# Fitting a nanobody to the loops of an SRPBCC family protein

The site on this SRPBCC family protein from Pseudomonadota is made mostly of loops rich in glycine and proline. Such a surface exposes backbone polar groups beside nonpolar patches, with a few acidic side chains nearby. A binder has to cover the nonpolar surface without leaving buried polar groups short of partners.

Target sequence: MTTVNVSETVAASADDVWRIISDFGGVEPNEMIAGCTVDGEGVGAVRTITLNGGGEIIESLESHDNSAQVFSYAIINDCPLPVKNYLSTVKVSDDGNGGATVDWSSTFEAAGAPEDTVVDLIKGVYKGGIARVRSKLGL

Starting nanobody: QVQLQESGGGLVQAGGSLRLSCAASGSGIRLNRLTWYRQAPGKQREWVATMVNSGLLLYASSVEGRFTLSRDNAKNTVYLQMNSLKPEDTAVYYCNLHQNYRDYWGQGTQVTVSS

Predicted complex (target, then binder):
Amino acid sequence: MTTVNVSETVAASADDVWRIISDFGGVEPNEMIAGCTVDGEGVGAVRTITLNGGGEIIESLESHDNSAQVFSYAIINDCPLPVKNYLSTVKVSDDGNGGATVDWSSTFEAAGAPEDTVVDLIKGVYKGGIARVRSKLGL
Amino acid sequence: QVQLQESGGGLVQAGGSLRLSCAASGSGIRLNRLTWYRQAPGKQREWVATMVNSGLLLYASSVEGRFTLSRDNAKNTVYLQMNSLKPEDTAVYYCNLHQNYRDYWGQGTQVTVSS
């Protein structure tokens, strides 16, 4: 079992960061992602992320707590990424200085590439996601 | 059923280039995750590079900057362009395709780099 943890501060309130990062359907196209659709609302909602090469990452929302500002999600298909049994948790908290801390973690098994390579890949995905949150906040 | 055929191996001098192909045939081919491995005599199989159907490309540190993955979807073929070859790159190169909860393997192609 492989664990990844990324922790970064964002120069905005925890509520503002939470509003953006907790939007389960808020996955935007980029160099890897062609689009995202969501079926359902709240726990049990399923998002389908379509990749530029035609593959899909299908994820279910496993837990969501607005007061604790934490949610978790899992990959539920045989996705093209070199992971399996992927479960991720995102937590936002007040950093005590008017900003927010984003803690983005996961557990998974590396498949089709070495563990250290997959760890670096997943860290990059989380850092990219936090950078997008900063961008949406004008930071 | 999917079948994979590697080709493009051969003998080349150090500093030279080769392009390997991994051609997939059969039904339902999507090239979801294709991985190149290599194995030199007496050594364990070594990961070389992985292509994910998102356009994501991953390389072993020993080949990064020298080897490049590309694909031709019309031919269901993935290429490994190998530049600046070294004697240490001498091995049988295998491709693996993972899709639909299954792994498919080719029979390998020999690359020999002379000094």

All structures and outcomes here are computed, not measured, with each effect judged by comparing predicted interfaces. Numbering runs sequentially along each chain and follows no antibody scheme. Every replacement is in the nanobody and is tested on the working design, the best found up to that point.

## R33V and T35S

In CDR1, R33 hydrogen-bonds to the backbone of target P80 and L81 and rests against P82, while T35 grazes target G112. The variant ranks far worse, and no reliable complex emerges. Valine cannot make arginine's side-chain hydrogen bonds, a plausible cause, though both replacements may contribute.

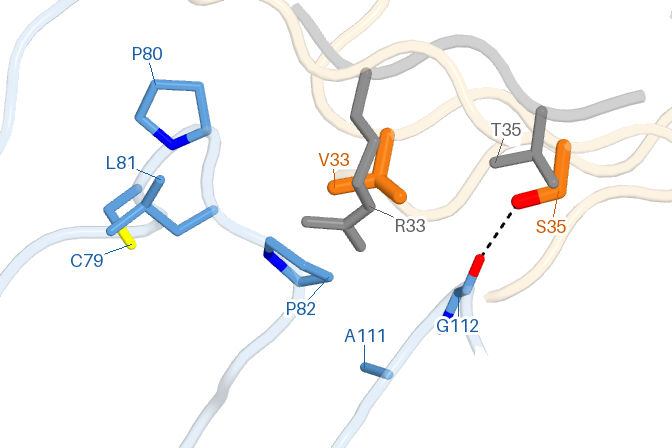
R33V and T35S near target P80, L81, P82 and G112, with old side chains gray, new ones orange and target residues blue. Each close-up shows one of several predicted models, with close polar atoms joined by dashes; the discussion ignores those that don't recur across predictions.

## T50R and H98D

T50 in CDR2 hydrogen-bonds to the backbone of target G112, and H98 in CDR3 to target D78. Replacing both is expected to hurt badly. The binding mode becomes uncertain: arginine may be too long for threonine's place, and aspartate brings a like charge toward D78, but this pair cannot separate those possibilities.

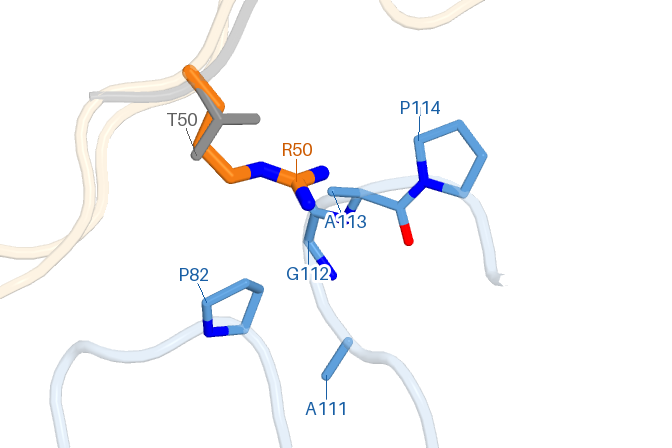
T50R laid onto the earlier design's pose, near target P82, G112 and A113.

## R33G and L58N

R33 holds the target's P80–P82 loop, and L58 in CDR2 lies against T117 in a target helix. This variant is predicted to bind much more weakly, with no dependable placement. Losing the arginine and making a nonpolar contact polar could each be costly.

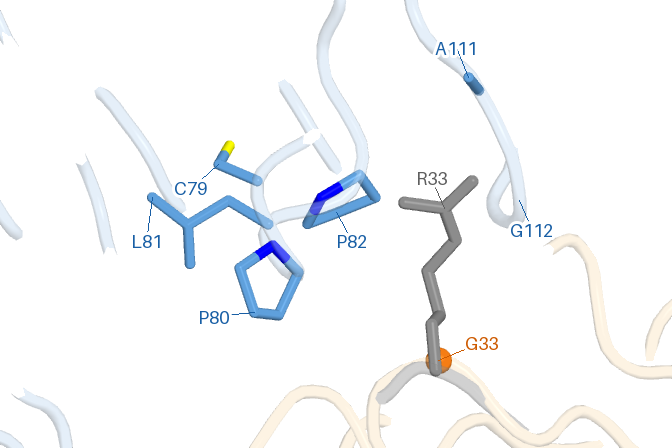
R33G laid onto the earlier design's pose, near target P80, L81 and P82.

## N53K and L58Q

N53 in CDR2 hydrogen-bonds to the backbone of target G53 and touches P80, while L58 meets target T117. The result is far inferior by the score. Without a credible pose, neither the long, charged lysine nor the polar glutamine can be singled out.

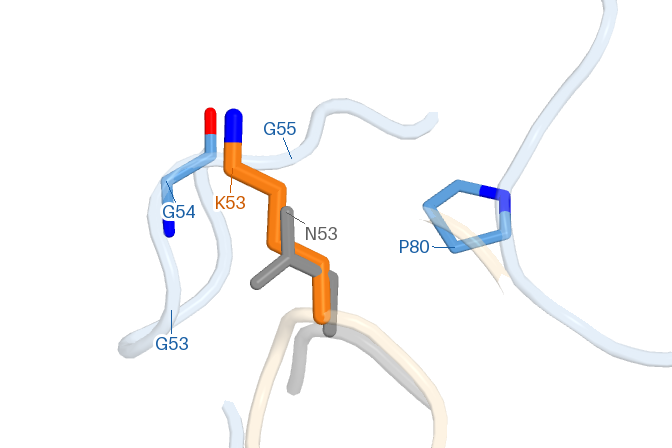
N53K laid onto the earlier design's pose, near target G53, G54 and P80.

## L58I

Here only L58, the partner of target T117, changes. The variant is expected to be a much weaker binder. Isoleucine still touches T117, and nanobody R30 gains a hydrogen bond to the backbone of target G54, so the contacts do not explain the drop. Branching closer to the backbone may fit this spot poorly.

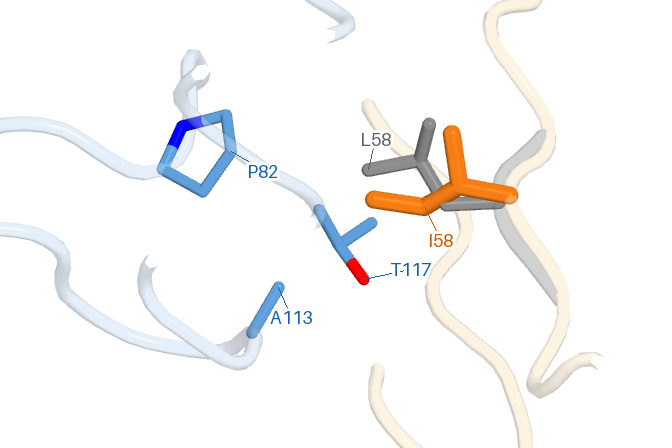
L58I with target P82, A113 and T117.

## N32R and L56I

N32 in CDR1 only brushes target P80, and L56 in CDR2 contacts target L121. The pair ranks better and becomes the working design. R32 lies along target G54, G55 and P80, and I56 reaches target M32 as well as L121, while nanobody S54 loses touch with target M32 and L51. Broader coverage by either new side chain could account for the gain.

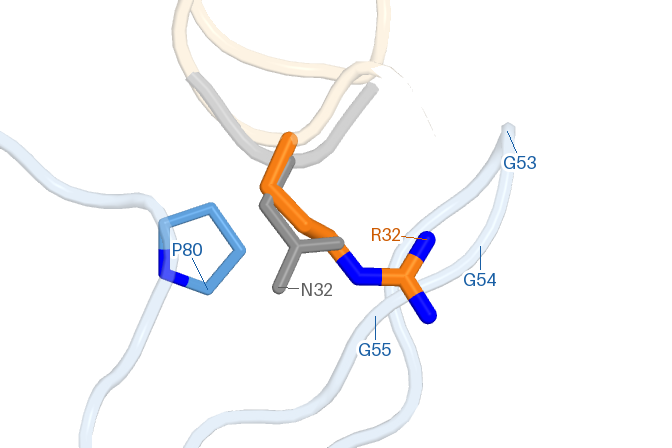
N32R with target G53, G54, G55 and P80.

## R32N and S54A

R32 covers target G54, G55 and P80, while S54 in CDR2 makes only marginal contact with target G53. Restoring asparagine and introducing alanine is predicted to tighten binding, and both are carried forward.

A54 now sits against target G53 and forms a backbone-to-backbone hydrogen bond with it, and N53 gains contact with target G54. N32 contributes little, I56 leaves target L121, and framework W47 leaves target T117. Closer backbone pairing may outweigh these losses, although the alanine is not tested alone. The arginine's extra coverage appears dispensable.

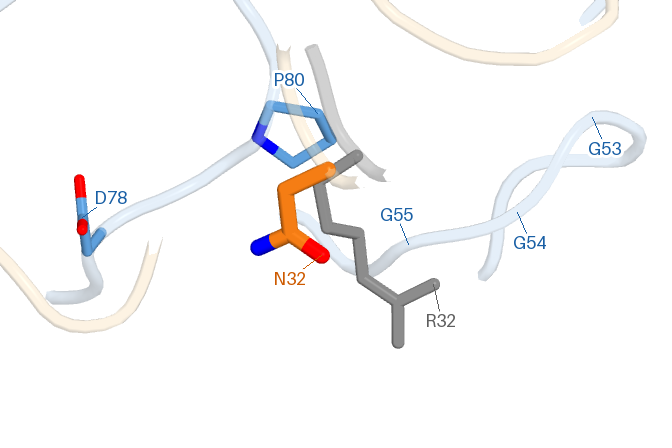
R32N with target G54, G55, D78 and P80.

## V52P and H98R

V52 in CDR2 nestles against target P80, L81 and P82, and H98 hydrogen-bonds to target D78. Together the replacements rank far worse. R98 forms a salt bridge with D78, but P52 keeps only P80, and nanobody N100 loses its backbone hydrogen bond to D78. Proline may distort CDR2, or arginine may unsettle CDR3; the new charge pair does not ensure a gain.

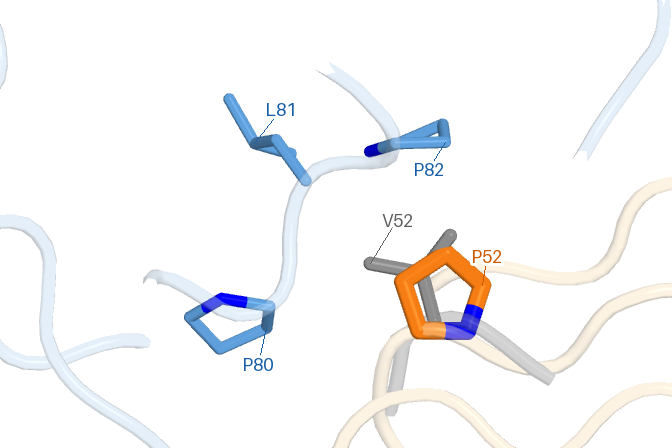
V52P with target P80, L81 and P82.

## L58R

L58 still rests on target T117. Arginine here is expected to hurt severely, and the nanobody no longer settles into a convincing pose. A long, charged side chain probably cannot fit where leucine does.

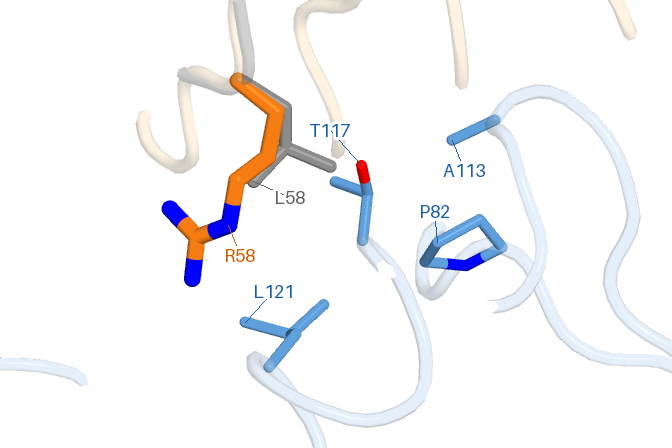
L58R laid onto the earlier design's pose, near target A113, T117 and L121.

## N53Y and I56H

N53 lies against target G53 and G54, hydrogen-bonding to the G54 backbone, and I56 touches target M32. Predicted binding is much weaker. The rings reach further, Y53 to target L51 and H56 to target L121, and framework Y37 gains a hydrogen bond to target G112. However, T35 and T50 lose their bonds to G112, and A54 loses its bond to target G53. The added bulk may shift the nanobody out of register.

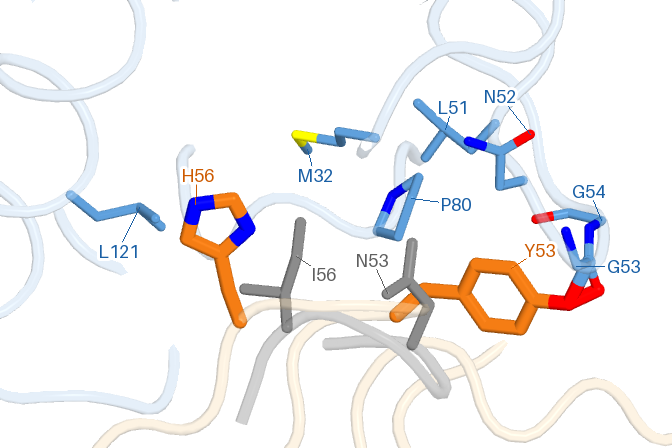
N53Y and I56H with target M32, L51, G53, G54 and L121.

## T35S and N53V

In the working design, T35 hydrogen-bonds to the backbone of target G112, and N53 to that of target G54. The variant ranks about the same and is not adopted. Serine's hydroxyl keeps the G112 bond. V53 touches target G53 and P80, perhaps offsetting the lost bonds of N53 and A54. This tolerance of serine points to R33V as the likelier problem in the first variant.

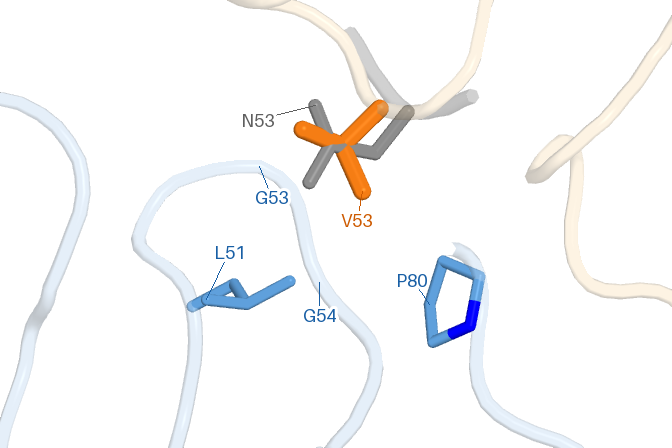
N53V with target G53, G54 and P80.

## V52A and Y101F

V52 contacts target P80 through P82, while Y101 in CDR3 lies against target D78 and hydrogen-bonds to it. Little change in binding is expected, so the working design stays. A52 largely withdraws from the loop, but F101 keeps its contact and backbone hydrogen bond with D78. W47 and I56 regain target T117 and L121 respectively, which may compensate.

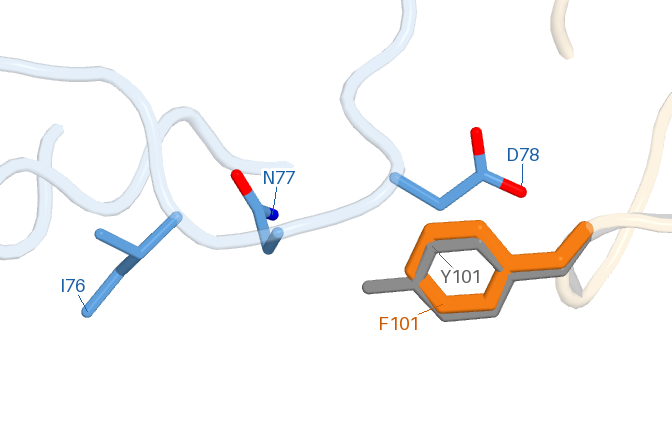
Y101F with target I76, N77 and D78.

## H98D

H98 hydrogen-bonds to target D78. By the score, aspartate is roughly its equal and is not kept. D98 sits near the like-charged D78 but forms a salt bridge with target K84. Nanobody R30 pairs with D78, while R33 comes close to the like-charged K84. These effects may cancel. T50R now looks the likelier cause of the earlier paired loss, though the background differs.

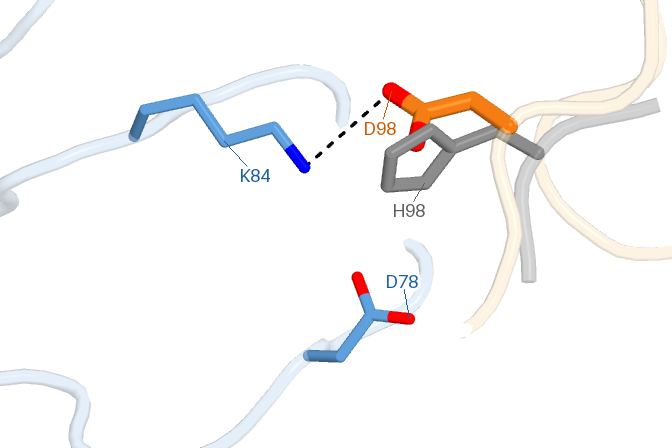
H98D with target D78 and K84.

## G55I

Nanobody G55, in CDR2, scarcely reaches target G53. The isoleucine variant is expected to be a stronger binder and becomes the working design. I55 lies against target N52 and G53, with no other reported contact changes. The likely benefit comes from covering surface that glycine leaves open.

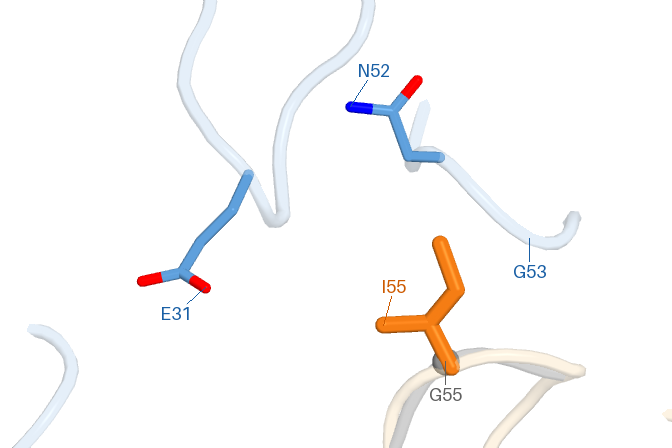
G55I with target E31, N52 and G53.

## L58G

L58 again has target T117 as its partner. Removing the side chain ranks far worse. G58 hardly reaches T117, R33 loses a salt bridge to target D78, and V52 loses target L81, despite new contacts from N32 and I55. Leucine may help seat the whole interface.

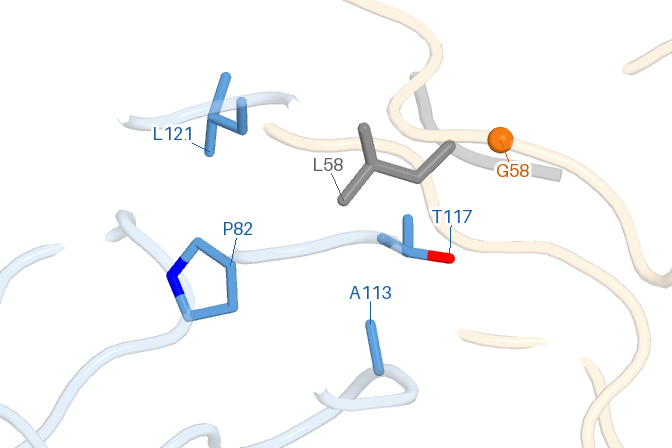
L58G with target P82, T117 and L121.

## V52E and N100T

V52 touches target P80 and L81, and the backbone of N100 in CDR3 hydrogen-bonds to target D78. This variant is predicted to bind more weakly and is set aside. E52 contacts target P80 through P82, but T100 loses its bond, R33 loses D78 and P82, and T35 loses its bond to target G112. A carboxylate against a nonpolar loop, or a disturbed CDR3, could be responsible.

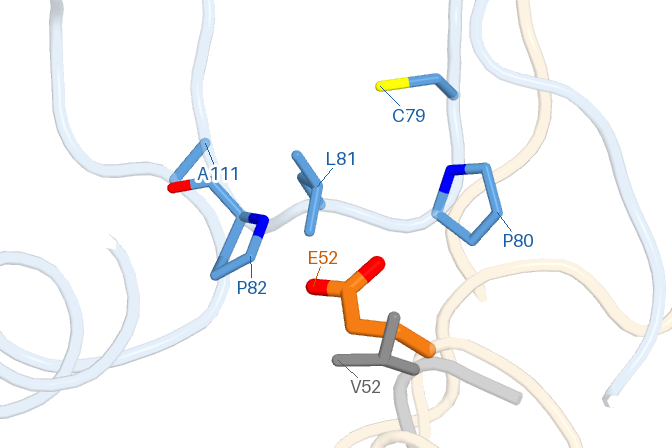
V52E with target P80, L81 and P82.

## The design carrying S54A, G55I and L56I

The best design overall has these adjacent CDR2 replacements. It ranks far better than the start, and its interface is predicted with confidence.

Final nanobody: QVQLQESGGGLVQAGGSLRLSCAASGSGIRLNRLTWYRQAPGKQREWVATMVNAIILLYASSVEGRFTLSRDNAKNTVYLQMNSLKPEDTAVYYCNLHQNYRDYWGQGTQVTVSS

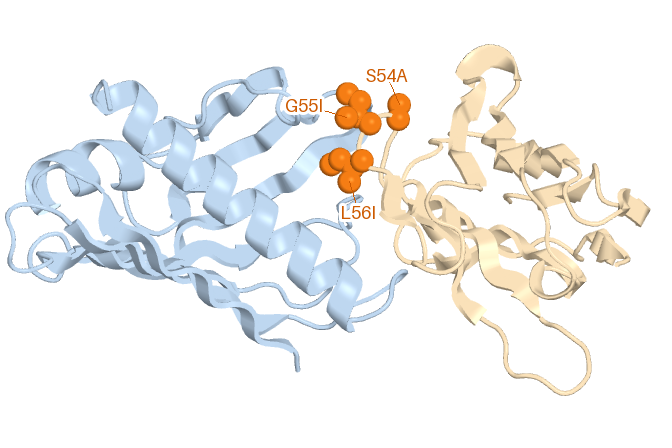
The whole final complex, with the target pale blue, the nanobody pale orange and side chains that differ from the start as orange spheres.

## What this target wants

The predictions favor backbone hydrogen bonds surrounded by closely fitting nonpolar side chains. In CDR2, that means a small residue at 54 pairing with target G53, and isoleucines at 55 and 56 covering target N52, G53 and M32. Only G55I is shown to help by itself. Leucine at 58, against target T117, is the clearest preference, since isoleucine, arginine and glycine each rank far worse alone.

The modelled interface also rests on R33, which links target D78, L81 and P82, on hydroxyl side chains at 35 and 50 facing target G112, and on W47 over target A113, P114 and T117. H98 and the backbone at 100 and 101 hold target D78. There appears to be room for aspartate at 98 and, in the pairs tested, serine at 35, valine at 53, alanine at 52 and phenylalanine at 101.

The predictions argue against replacing L58. More tentatively, because the evidence comes from paired replacements, they disfavor removing R33, arginine at 50 or 98, proline or glutamate at 52, lysine or tyrosine at 53, histidine at 56 and threonine at 100. Added contacts are a poor guide when they come at the cost of existing backbone hydrogen bonds.